# Fitting a minibinder to a CFA20 domain

A β-strand with unpaired backbone groups needs hydrogen-bond partners, and whatever supplies them must also accommodate the neighboring side chains. The CFA20 domain-containing protein poses this problem at a site that mixes strands, hydrophobic patches and charged loops. An 83-residue minibinder lays its first strand among the target's strands and rests helices alongside.

Target sequence: MFKNTFQSGFLSVLYSIGSKPLQIWDKKVRNGHIKRITDNDIQSLVLEICGTNVSTTYITCPADPQKTLGIKLPFLVMIIKNMKKYFSFEVQVLDDKNVRRRFRASNYQSTTRVKPFICTMPMRLDDGWNQIQFNLADFTRRAYGTNYIETLKIAVSNANH

Starting binder: MRRRNRGLVVQIHFDDLYYLRRMARYLRRNDREFRRIFRRYEGALFRFLYYNFRDSRSRVRQIRLFVRFVRDLHRALYRRRRR

Nothing here is measured: the structures and the verdict on each change are computed. Each mutant is made from, and compared with, the best design so far, called the parent. Changed residues belong to the binder, and the residues they contact belong to the target.

## 1. S56->E

In this model, S56->E appears to improve binding. The serine, in the binder's third helix, has no lasting contact, while the longer glutamate just grazes target D127, G128 and W129. Such faint contact, beside another acid, does not explain the gain. This mutant becomes the parent.

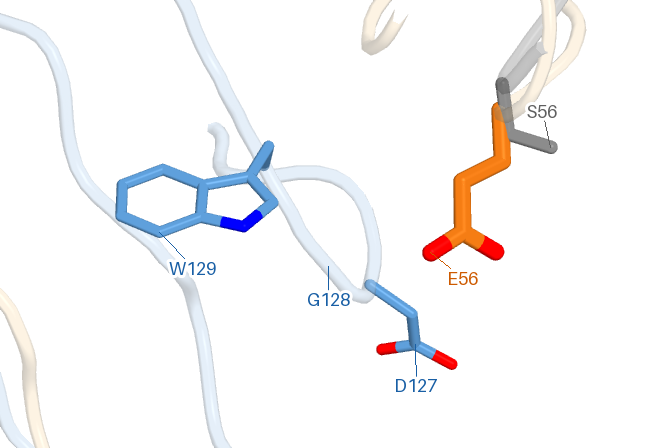
S56->E beside target D127, G128 and W129, with the old side chain gray, the new one orange and target residues blue. The close-ups each come from a single predicted structure, whose polar contacts are dashed; the text goes by what most predictions agree on, which may be fewer bonds.

## 2. F14->A and L73->Y

With F14->A and L73->Y, the binder is predicted to bind about as tightly. F14, in the binder's strand, rests against target V13, I71, L73, L76, T151 and I154. The pose shifts, and alanine touches F10 instead, its backbone pairing with F75 in place of L11. In the third helix, tyrosine keeps the leucine's contact with target F10. The parent stays.

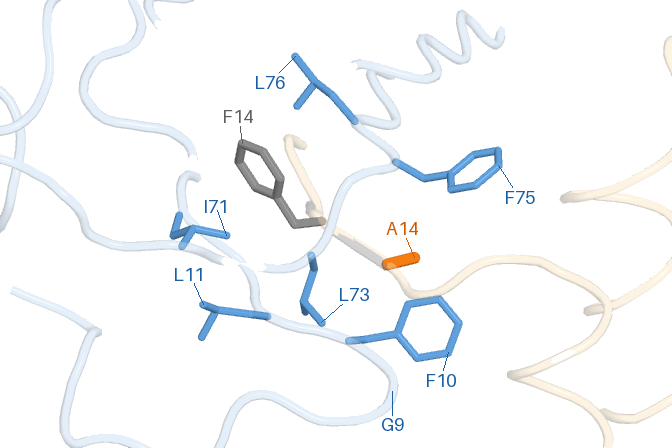
F14->A with target F10, L11, I71, L73, F75 and L76.

## 3. F14->A

The predicted effect of F14->A alone is neutral. Alanine retains the backbone hydrogen bond to target L11 and packs only against L73. The ring's extensive packing therefore seems dispensable, perhaps because the backbone holds this position. The parent is unchanged.

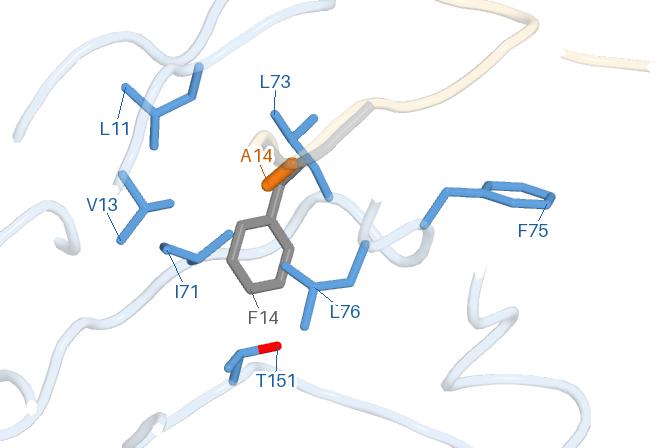
F14->A among target L11, V13, I71, L73, L76 and T151.

## 4. V9->A

V9->A against the parent is a tie in computed binding. Valine, in the strand, pairs with the backbone of target L47 and touches F87. Alanine instead pairs with K81 and touches V46 and W129, while binder L8 takes up contacts with I80 and F87. The strand seems to slip, letting a neighbor fill the vacancy. The change is dropped.

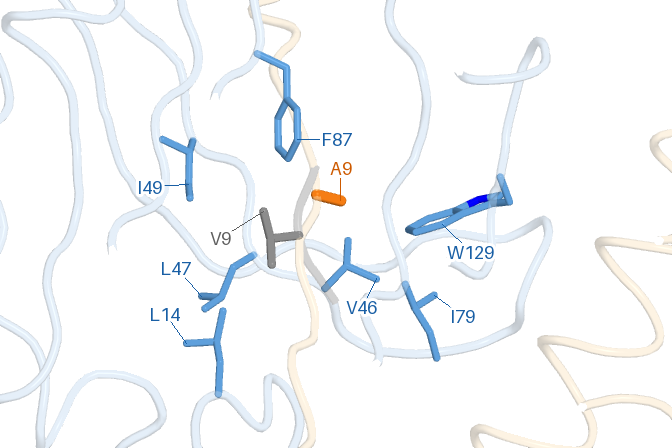
V9->A near target V46, L47, F87 and W129.

## 5. F14->A and V60->T

Together, F14->A and V60->T appear to leave the modelled binder better at binding. A14 keeps its backbone bond to target L11 and touches I71 and L73. In the third helix, V60 packs against D41, I42 and W129, whereas T60 contacts only D41, an acid that may prefer a polar neighbor. Since F14->A alone is neutral, the gain probably comes from threonine or from the combination. Both changes enter the parent.

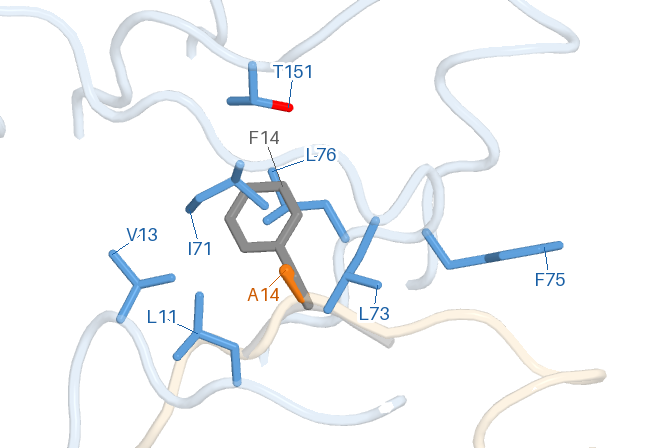
F14->A with target L11, V13, I71, L73 and L76.

## 6. R3->W

With R3->W, the binder is expected to bind less tightly. Arginine, in the opening loop, only brushes target K85, and tryptophan packs against it. However, binder G7 loses its backbone bond to I49, and binder L8 its contact with E48. The bulky ring may gain its contact at the expense of strand pairing. The parent stands.

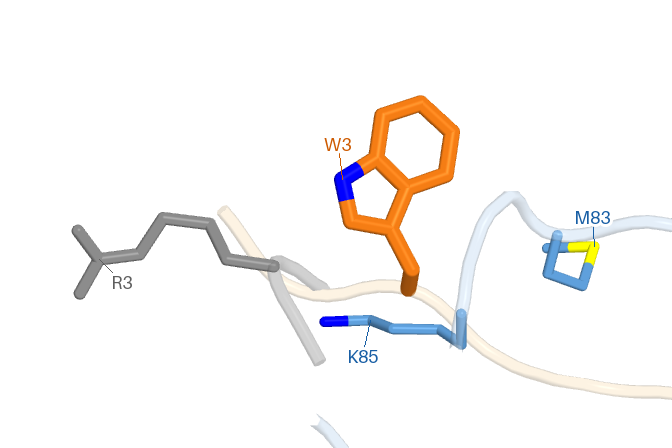
R3->W near target M83 and K85, with the old binder laid onto the new pose.

## 7. H13->N and D16->Y

The pair H13->N and D16->Y is computed to be unfavorable for binding. H13, in the strand, touches target F10, hydrogen-bonds to S12 and pairs with the backbone of V77; asparagine holds none of these. In the following loop, tyrosine keeps the aspartate's contact with P74 but loses its backbone bond to G9. The pose shifts, and either change could be responsible. Neither is kept.

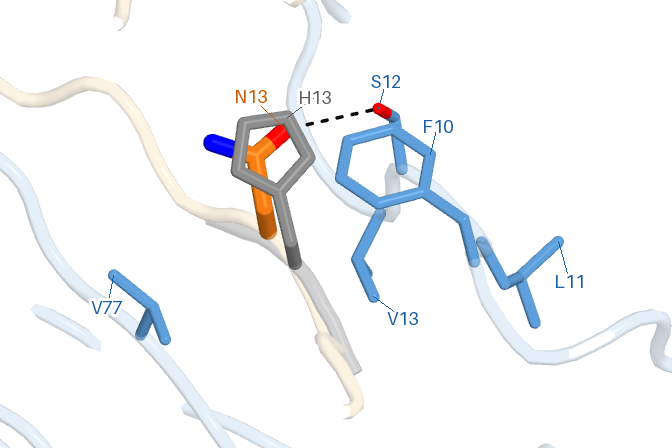
H13->N beside target F10, S12 and V77.

## 8. Q11->V and R64->Y

Comparing Q11->V plus R64->Y with the parent, the predicted advantage lies with the parent. Q11, in the strand, packs against target Y15 and pairs with the backbone of I79, whereas valine merely skims L14, V77 and M78. In the third helix, tyrosine preserves packing against I42 and Q43 but lacks arginine's hydrogen bond to the D41 backbone. Both losses may matter, and both changes are discarded.

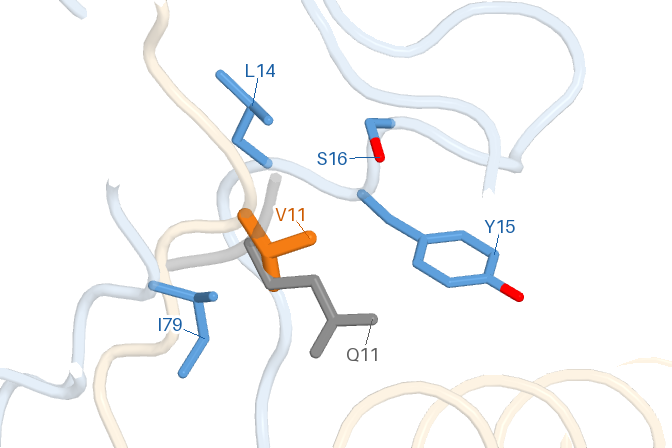
Q11->V near target L14, Y15, S16 and I79.

## 9. R59->H

In the model, R59->H appears to weaken binding. From the third helix, arginine reaches target D126 and hydrogen-bonds to the backbone of D127 and W129. Histidine forms no persistent contact. Shorter and mostly uncharged, it probably suits this acidic loop poorly. The parent keeps R59.

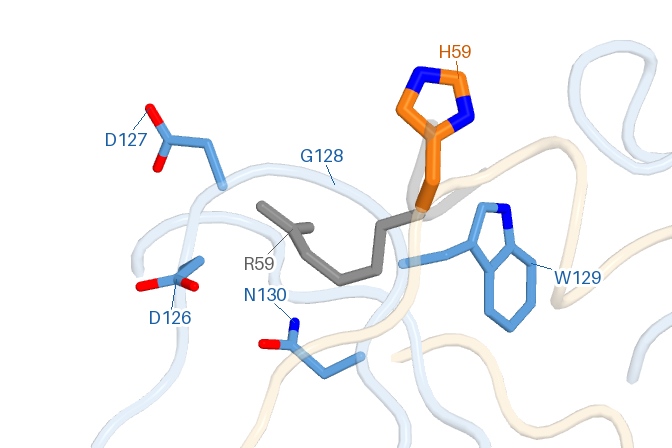
R59->H facing the target stretch from D126 to N130.

## 10. R3->P and E56->I

With R3->P and E56->I, predicted binding is far weaker. In the parent, R3 grazes target K85 and E56 lies against D127 and G128. The mutant cannot be placed reliably on the target, so its contacts offer no explanation. Proline restricts the backbone and isoleucine brings a nonpolar group to a polar loop, but their effects cannot be separated. Neither is carried forward.

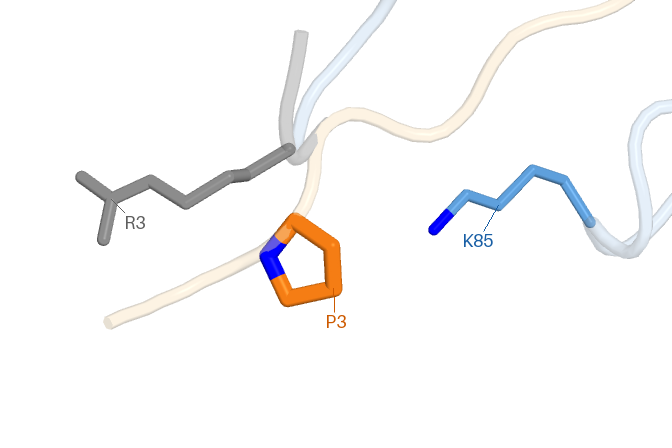
R3->P with target K85.

## 11. D15->V

The computed effect of D15->V is strongly favorable. At the end of the binder's strand, both residues touch target F10 and pair with the backbone of F75, but valine also packs against V77. Binder L17 and Y18 gain contacts with F75. Valine favors β-structure and probably suits these hydrophobic neighbors better than a carboxylate, which is costly to bury. This mutant becomes the parent.

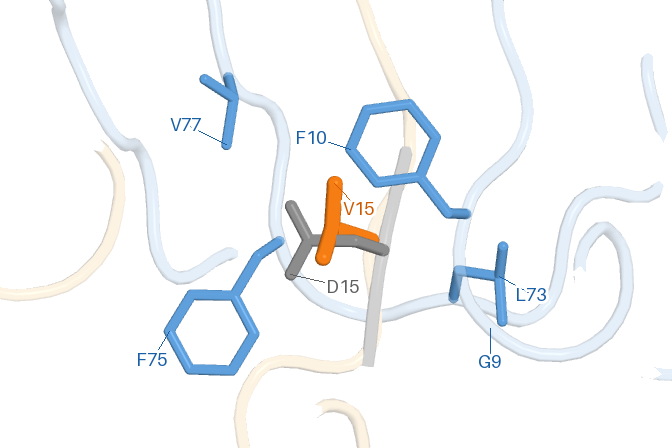
D15->V among target F10, F75 and V77.

## 12. V10->L and H13->L

Against V10->L with H13->L, the parent has a large predicted advantage. L10 reproduces valine's backbone bonds to target S16 and I79 and its packing against I42, V46, I79 and W129. L13 adds packing against V77 but cannot make histidine's hydrogen bond to S12, and binder I12 loses touch with M78. The lost bond or crowding along the strand may contribute, though so little rearrangement hardly explains so large a drop. The parent remains.

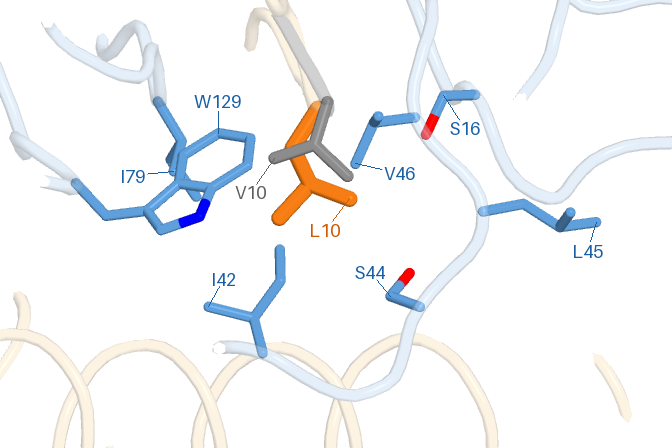
V10->L with target S16, I42, V46, I79 and W129.

## 13. V9->Y and N52->P

In this model, V9->Y and N52->P appear to leave the binder worse at binding. V9 sits against target L14, L47 and I80. Tyrosine instead meets I37, V46, E48, K81, M83 and W129, and its backbone partner switches from L47 to K81, suggesting a displaced strand. N52, in a binder loop, has no stable contact, and proline only grazes Q131. Both changes are dropped.

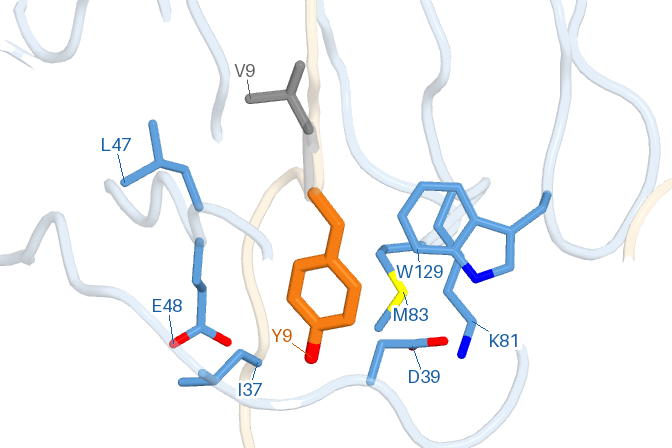
V9->Y near target I37, L47, E48, K81, M83 and W129.

## 14. Q11->E

With Q11->E, the binder is predicted to bind less tightly. Glutamate preserves the packing against target Y15 and I79 and the backbone bond to I79, although binder M23 and Y26 lose contacts with the target's first helix. With shape nearly unchanged, the likely cost is placing a charge among these uncharged residues. The parent keeps Q11.

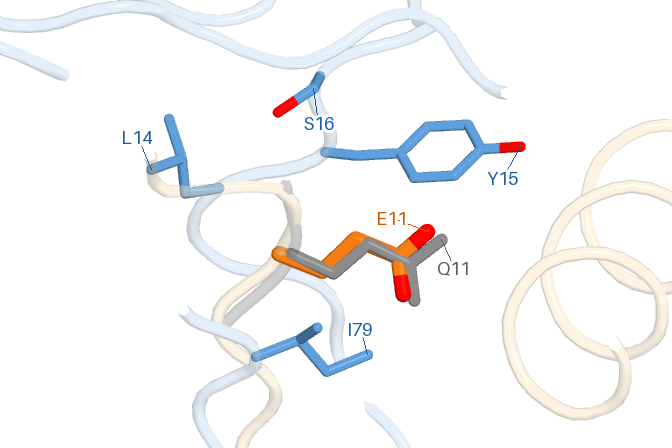
Q11->E beside target Y15 and I79.

## 15. V9->Y

V9->Y alone is computed to be strongly unfavorable. Tyrosine again leaves target L14, L47 and I80 and pairs with K81, now also hydrogen-bonding to E48. Binder L8 moves onto I80 and F87, while binder N5 and G7 lose their backbone bonds to G51 and I49. Alanine's similar slip in an earlier parent is tolerated, so the ring's bulk probably adds to the cost. Proline at 52 is evidently not needed for the loss in mutant 13. The parent is retained.

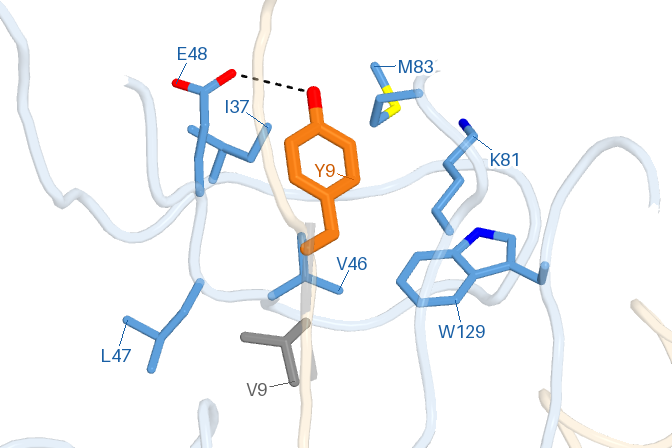
V9->Y with target I37, V46, E48, K81, M83 and W129.

## What this target wants from a binder

The best design is mutant 11, which carries F14->A, D15->V, S56->E and V60->T. Its interface is confidently modelled, and it is predicted to bind far better than the starting binder.

Final binder: MRRRNRGLVVQIHAVDLYYLRRMARYLRRNDREFRRIFRRYEGALFRFLYYNFRDERSRTRQIRLFVRFVRDLHRALYRRRRR

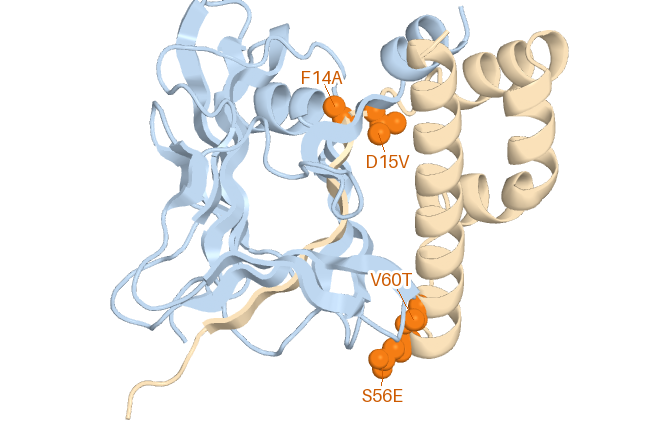
The final complex, with the target pale blue, the binder pale orange and side chains that differ from the start as orange spheres.

The predictions favor an interface built on binder residues 5 to 15, pairing backbone to backbone with the target's strands. Along this stretch they favor a small aliphatic residue at 9, uncharged glutamine at 11 and, most clearly, valine at 15 against target F10 and V77. Position 14 needs no ring. V10 and H13 are best retained, although neither is tested alone.

In the binder's third helix, the predictions favor arginine at 59 to reach the target's D126 loop, glutamate at 56 for reasons that remain unclear, and threonine at 60 in combination with A14. They disfavor bulky aromatics at 3 and 9, acids at 11 and 15, and histidine at 59. Extra side-chain contacts bring no predicted benefit where they come with lost strand pairing.